The target is a YdgH/BhsA/McbA-like domain containing protein from Serratia marcescens.

Target sequence: MKFKVILITLGLFSASAFSAQEITRSEIHQYNKTGNVSISSFRGSFDGALNELRNKVSNKGGEYYRVSSLATSGDSSHWSGTAVIYEKK

Starting nanobody, numbered sequentially along the chain: QVQLVESGGGLVQAGGSLRLSCAASGRTDRIVIMGWFRQAPGKEREFVAVVFWNNGNTDYAHSVKGRFTISRDNAKNTVYLQMNSLKPEDTAVYYCAVRTRGGGPGGLDYWGQGTQVTVSS

Folding the sequences together gives this model.
Amino acid sequence: MKFKVILITLGLFSASAFSAQEITRSEIHQYNKTGNVSISSFRGSFDGALNELRNKVSNKGGEYYRVSSLATSGDSSHWSGTAVIYEKK
Amino acid sequence: QVQLVESGGGLVQAGGSLRLSCAASGRTDRIVIMGWFRQAPGKEREFVAVVFWNNGNTDYAHSVKGRFTISRDNAKNTVYLQMNSLKPEDTAVYYCAVRTRGGGPGGLDYWGQGTQVTVSS
């Protein structure tokens, strides 16, 4: 009787402390756009909303990004916005 | 490594106008966002206006939309806040702030010392 040993690897992606890096207007030509992320009705401060967009880029594995919009949704406590994800050429 | 200097505050009657300026110096090549915040006595600091340096997009707090305009002069690394139709509720210390490339977690990396705006009835 053969038993297969199933090696269960706990897929702990270590919580990498990397943060995606914003790029400036003068740098954009060195990069290719690869995607975007958005937030919608995110409850928090302006600073919190910026951090959430960065977190979403990082969670998709993006290294570089640019915040293209961030606006309140008619209420100063909720934010909607978009960031563009890039990779180096 | 960015220094910010606000100017243009003062005393104005309700219905009047003021224009604030914020001049950035130092590592200004790293600026990605620049904006205005304000704090009235006994209140938390609140968002007023922002400009995204990369594309020029702007946004405003609901309480100032239609009355305040943020603009920039890239050659001088300066932002302006044109404040029209001022109300006593606009009385606060106004702070300029920037976010730079390579800043830490959170929002804005550098803050000015503030300029007082007082709107009398």

All structures and binding outcomes here are computed, not measured.

The first candidate, bearing Arg99Pro in CDR3, is predicted to stick to the target worse than the starting design. Arg99 forms a salt bridge with target Glu22, which proline cannot replace. The mutant has no reliable pose, so that explanation is an inference.

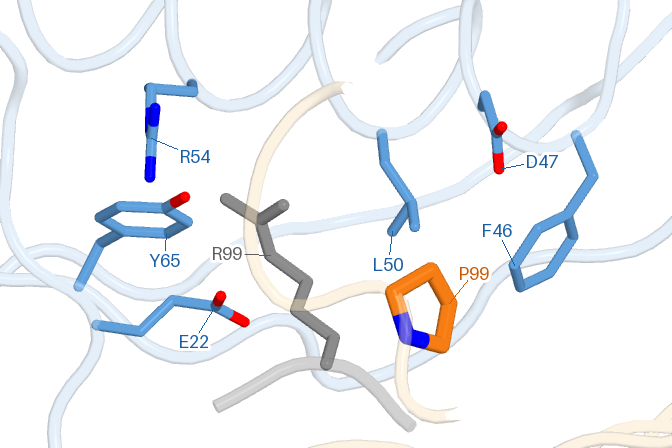
Arg99Pro overlaid on the earlier pose near target Glu22, Leu50 and Arg54, with the old side chain gray, the new one orange and target residues blue. The close-ups each come from a single predicted structure, whose polar contacts are dashed; only those that persist from model to model count as bonds in the text.

After Pro105Ala, the binder is expected to hold on about as tightly as the starting design. This CDR3 proline only grazes target Asn51 and Arg54, so there may be little to lose, though the mutant's placement is uncertain. The starting sequence stays.

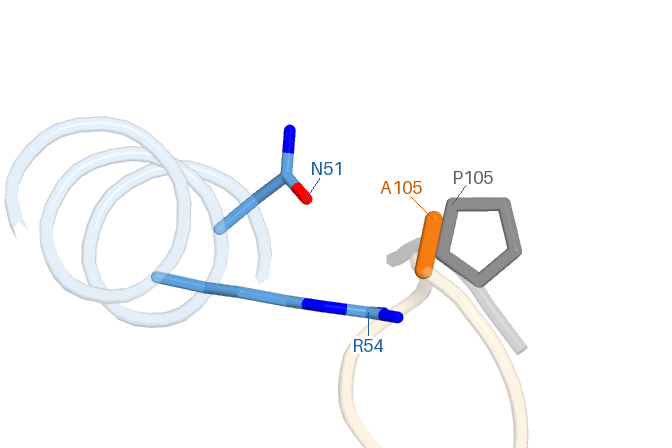
Pro105Ala beside target Asn51 and Arg54.

Trp53Leu with Asp59Ala, both in CDR2, likely makes a much tighter binder, and this becomes the working design. Leu53, like the tryptophan, just brushes target Arg25. Ala59 keeps the contact with target Leu70 but gives up Ala71 and a hydrogen bond to the Thr72 backbone. Removing a carboxylate from beside a leucine may spare the cost of stripping away its water, but neither mutation is tested alone.

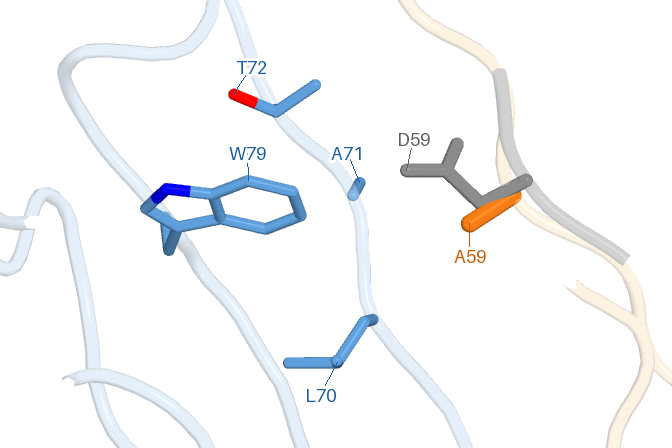
Asp59Ala near target Leu70, Ala71, Thr72 and Trp79.

The binder bearing Arg99Thr and Gly107Ser is predicted to stick far worse than the working design. The short threonine loses the salt bridge to target Glu22, and Ser107 loses glycine's light touch on target Asp47 and Leu50. Binder Arg101 also trades its hydrogen bond to the Glu22 backbone for bonds to target Gln21 and Tyr31, apparently a poor substitute.

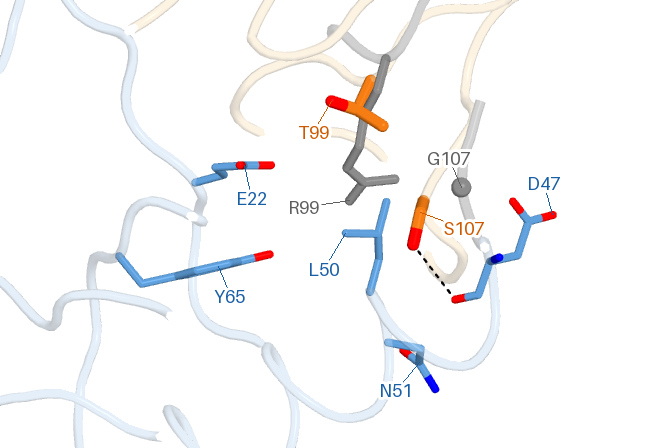
Arg99Thr and Gly107Ser with target Glu22, Asp47 and Leu50.

After Arg99Ser and Leu108Phe, the modelled hold is far looser. Serine cannot make the salt bridge, and a larger ring replaces the leucine that rests against target Phe46. Without a dependable pose, I cannot divide the blame.

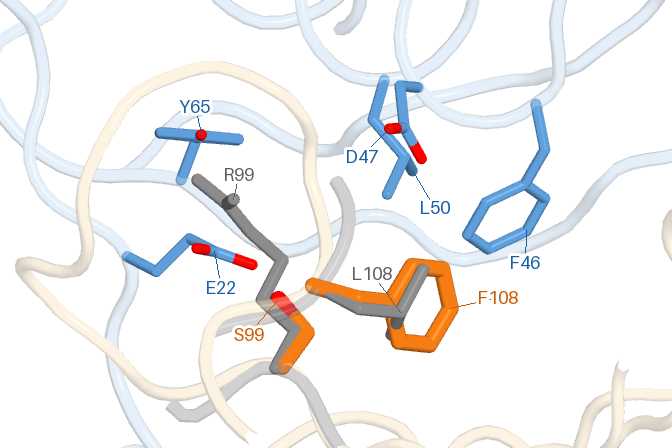
Arg99Ser and Leu108Phe overlaid on the earlier pose near target Glu22 and Phe46.

Arg30Tyr with Ala59Leu likely makes a looser binder. Position 30 in CDR1 remains marginal to target Thr24, and Leu59 meets target Leu70 as alanine does. However, binder Phe47 loses target Thr72, Phe52 loses target Ser69, and Asn57 loses its bond to the target Ser68 backbone. The extra bulk at 59 may push the binder off this strand.

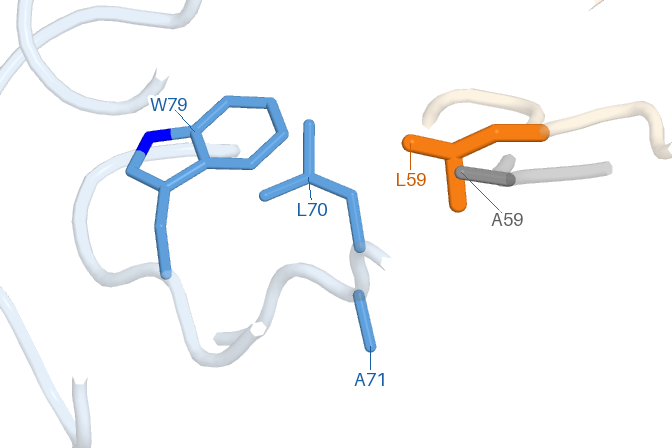
Ala59Leu near target Leu70, Ala71 and Trp79.

The candidate bearing Arg99Lys, Arg101Leu, Gly103Tyr and Gly107Leu is expected to stick far worse, and cannot be placed with confidence. Lysine keeps the charge at 99, but leucine cannot reproduce Arg101's salt bridge to target Glu27 or its hydrogen bond to the Glu22 backbone. Replacing both glycines may also restrict CDR3.

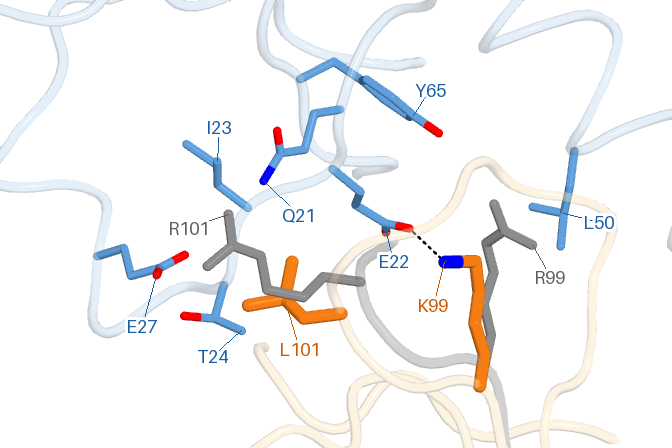
Arg99Lys and Arg101Leu near target Glu22, Thr24 and Glu27.

After Asn54Ser in CDR2, the binder is predicted to hold on more tightly, and the mutation is carried forward. Asparagine lies against target Arg25 and Arg66 and hydrogen bonds to Arg66 and the Val67 backbone. Serine keeps only the bond to Arg66. Lost contacts do not explain a gain, but a smaller polar group may fit more easily between the arginines.

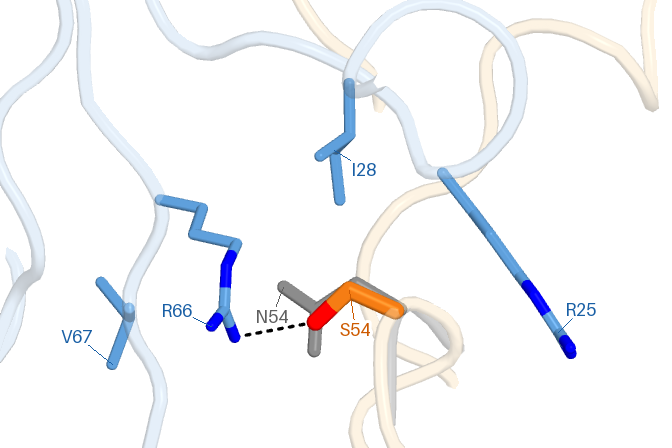
Asn54Ser among target Arg25, Arg66 and Val67.

Combining Ser54Asp, Ala59Asp, Pro105Leu and Gly107Ala likely makes a much looser binder. Asp54 gains a salt bridge to target Arg66, Asp59 recovers its old contacts, the Leu105 backbone bonds to target Asn51, and Ala107 settles against target Asp47 and Leu50. These additions do not account for the result, though the carboxylate beside target Leu70 is again a suspect.

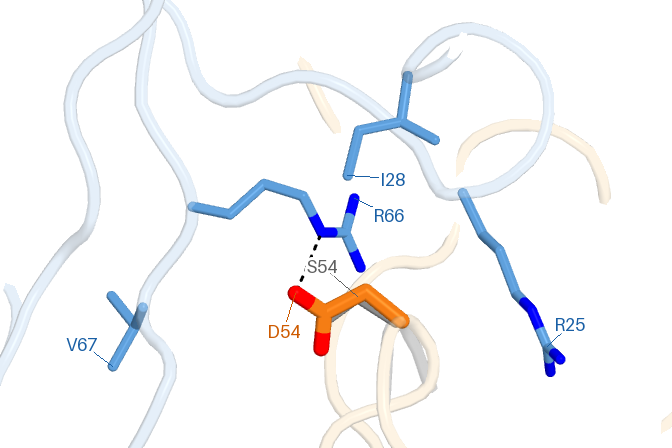
Ser54Asp near target Arg25, Arg66 and Val67.

The binder bearing Val32Asp, Ser54Tyr, Asn57Leu and Thr58Tyr is predicted to stick far worse. Asp32 brings a negative charge close to target Glu22. Tyr54 leaves target Arg66 for Glu22, Thr24 and the Arg25 backbone, while Tyr58 finds no steady partner. Leu57 lies along the target strand, but both it and binder Asn55 lose their bonds to the Ser68 backbone. Repulsion and an unsatisfied strand edge could both contribute.

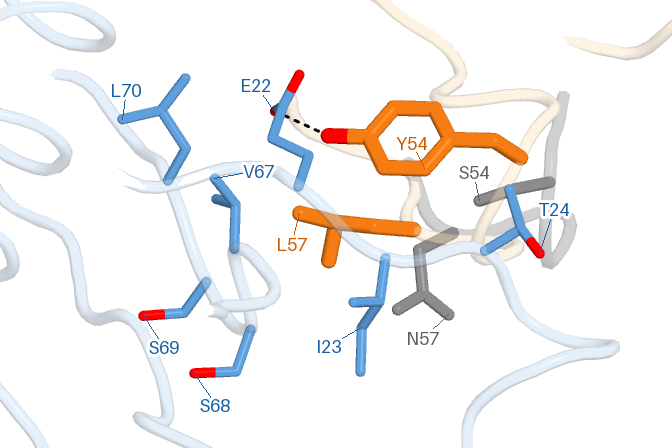
Ser54Tyr and Asn57Leu near target Glu22, Thr24 and Ser68, with the old binder overlaid on the new pose.

After Phe52His and Gly107Lys, the computed hold is far looser, with no trustworthy pose. Phe52 covers target Val67, Ser69 and Leu70, a largely nonpolar patch that probably suits histidine less well. Lysine also adds bulk where glycine skims target Asp47 and Leu50.

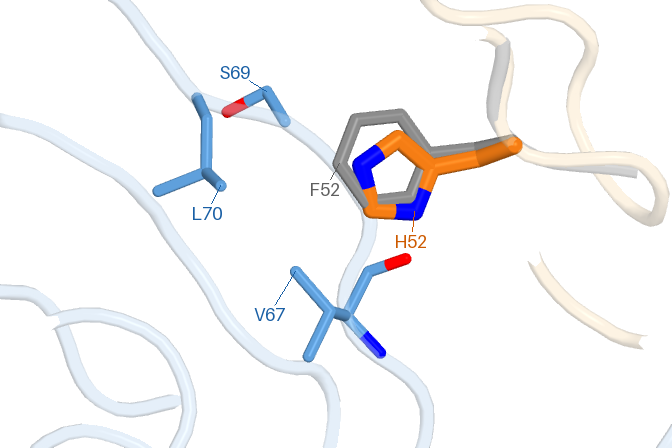
Phe52His overlaid on the earlier pose against target Val67, Ser69 and Leu70.

Asp29Asn, Ser54Gln, Asn57Tyr and Pro105Glu together likely make a much looser binder. Positions 29 and 105 stay peripheral. Gln54 touches target Arg25 and Arg66 without serine's hydrogen bond, and Tyr57 swaps the bond to target Ser68 for contact with Ser69 and Leu70. Binder Phe52 and Ala59 lose those same partners, which suggests that the tyrosine displaces its neighbors.

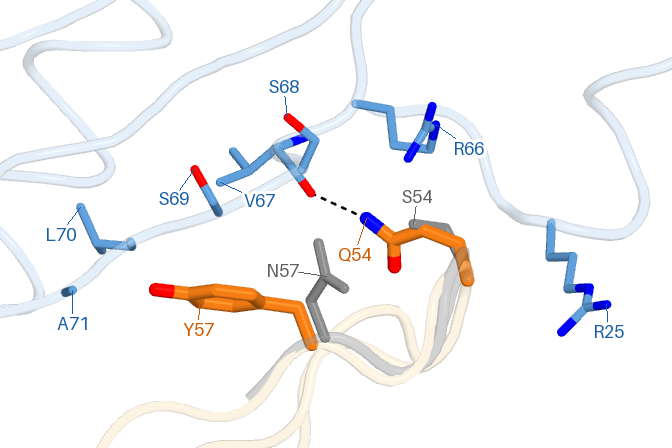
Ser54Gln and Asn57Tyr near target Arg25, Arg66 and Ser68 to Leu70.

The candidate bearing Val32Thr and Gly107Ser is expected to stick worse than the working design. Thr32 keeps valine's contact with target Thr24 and adds a hydrogen bond to Glu22. Ser107 slips away from target Leu50, and binder Phe47 loses target Thr72. Every candidate replacing Gly107 has fared worse, so I suspect the serine, although it is never tested alone.

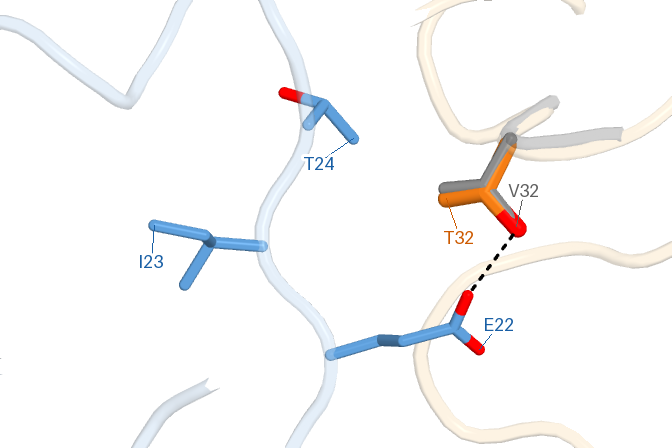
Val32Thr beside target Glu22, Ile23 and Thr24.

After Arg101Tyr and Pro105Gly, the binder is predicted to hold on far more loosely, and its pose is unresolved. Tyrosine cannot supply arginine's charge to target Glu27, and glycine may make the loop floppier. Since alanine at 105 seemed tolerated, losing the arginine is the likelier cause.

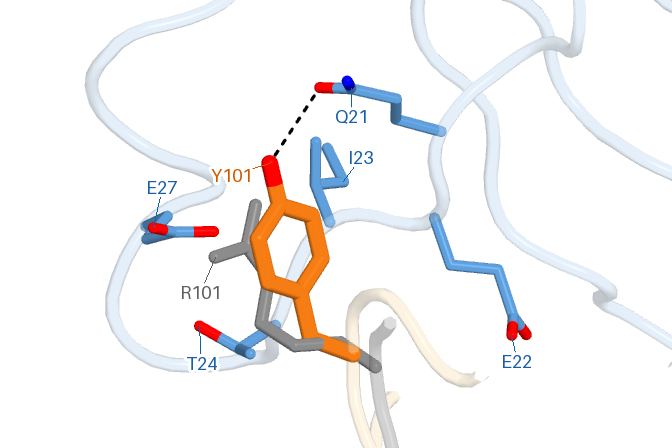
Arg101Tyr near target Glu22, Thr24 and Glu27.

Val32Thr, Gly56Asp, Thr100Val and Gly104Arg together likely make a tighter binder, and all four enter the working design. Thr32 again hydrogen bonds to target Glu22, and Asp56 forms a salt bridge to target Arg25 where glycine had no steady contact. Val100 remains marginal, and Arg104 loses glycine's slight contact with target Arg54. Elsewhere, the binder's Leu53 backbone bonds to Arg25 and Arg99 reaches target Leu50. The new polar pairings are a plausible explanation, but no mutation is isolated.

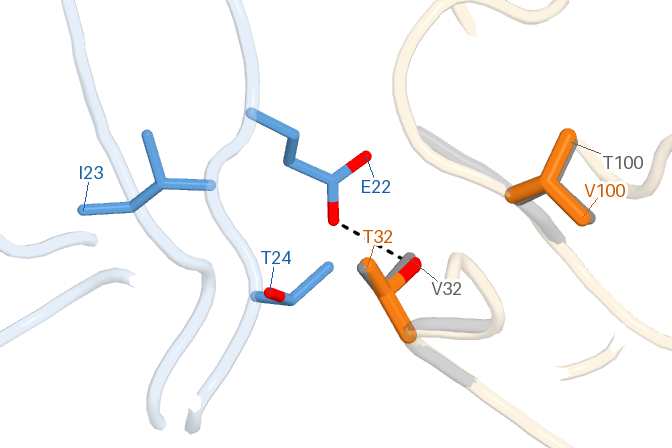
Val32Thr and Thr100Val near target Glu22, Ile23 and Thr24.

The binder bearing Ser54Glu is predicted to stick worse than this new working design. Glutamate keeps the backbone hydrogen bond that Ser54 now makes to target Arg25, touches target Ser68 and adds a salt bridge to Arg66. Together with the other residues tried here, this suggests that small size matters more than complementary charge.

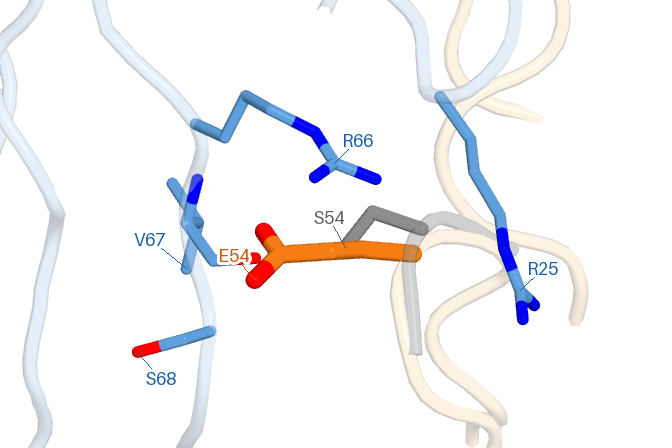
Ser54Glu among target Arg25, Arg66 and Ser68.

After Asn55Glu and Arg99Tyr, the modelled hold is far looser. Glu55 exchanges the bond to the target Ser68 backbone for a salt bridge with Arg66. Tyr99 bonds to target Arg54 but abandons Glu22 and Leu50, and binder Arg101 loses its close fit against target Glu22, Thr24 and Glu27. The CDR3 arginines may depend on each other for positioning.

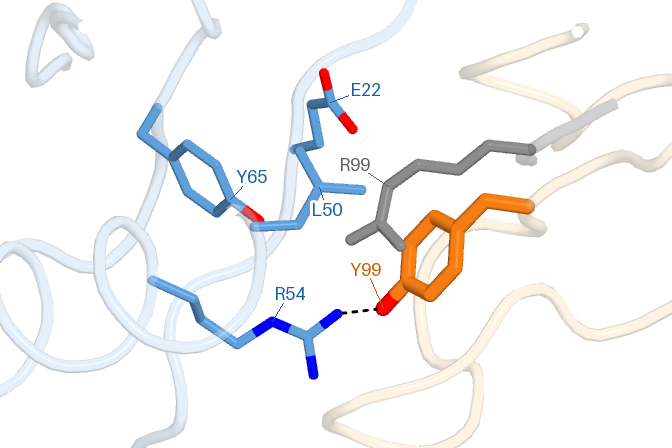
Arg99Tyr near target Glu22, Leu50, Arg54 and Tyr65.

Arg30Lys likely leaves the binder neither tighter nor looser, and is not kept. Both side chains are positive and only skim target Thr24, so the interface changes little.

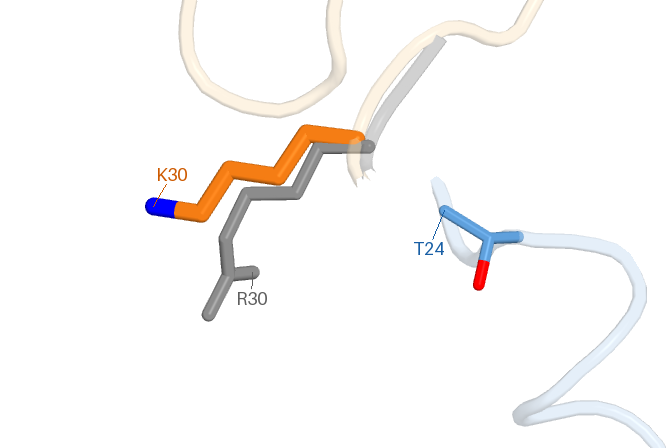
Arg30Lys beside target Thr24.

The best design overall carries Val32Thr, Trp53Leu, Asn54Ser, Gly56Asp, Asp59Ala, Thr100Val and Gly104Arg. It is predicted to bind far better than the start, with a confidently modelled interface.

Final sequence: QVQLVESGGGLVQAGGSLRLSCAASGRTDRITIMGWFRQAPGKEREFVAVVFLSNDNTAYAHSVKGRFTISRDNAKNTVYLQMNSLKPEDTAVYYCAVRVRGGRPGGLDYWGQGTQVTVSS

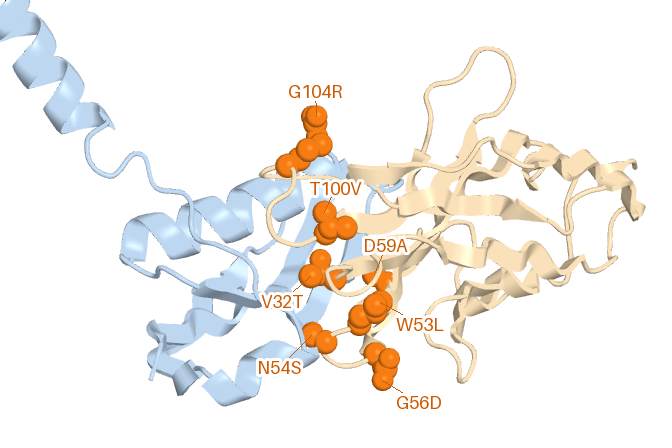
The final complex, with the target pale blue, the binder pale orange and side chains that differ from the start as orange spheres.

For this target, the predictions favor arginines at binder positions 99 and 101, facing target Glu22 and Glu27, with a neutral hydrogen bonder at 32 alongside. They also favor keeping the nonpolar core: binder Phe37, Phe47, Val50 and Leu108 around target Phe46, Ile33 against target Leu50, and Phe52 over target Val67 to Leu70. In CDR2, the preferred pattern is a small serine at 54, asparagines at 55 and 57 for the target Ser68 backbone, aspartate at 56 for target Arg25, and alanine at 59 against target Leu70.

The predictions argue against replacing Arg99, Arg101 or Gly107, putting an acid at 32, adding bulk at 54, 57 or 59, and chasing a salt bridge with target Arg66. Only the preferences at 54 and 99 have support from single mutations; the rest are inferred from combined changes and modelled contacts.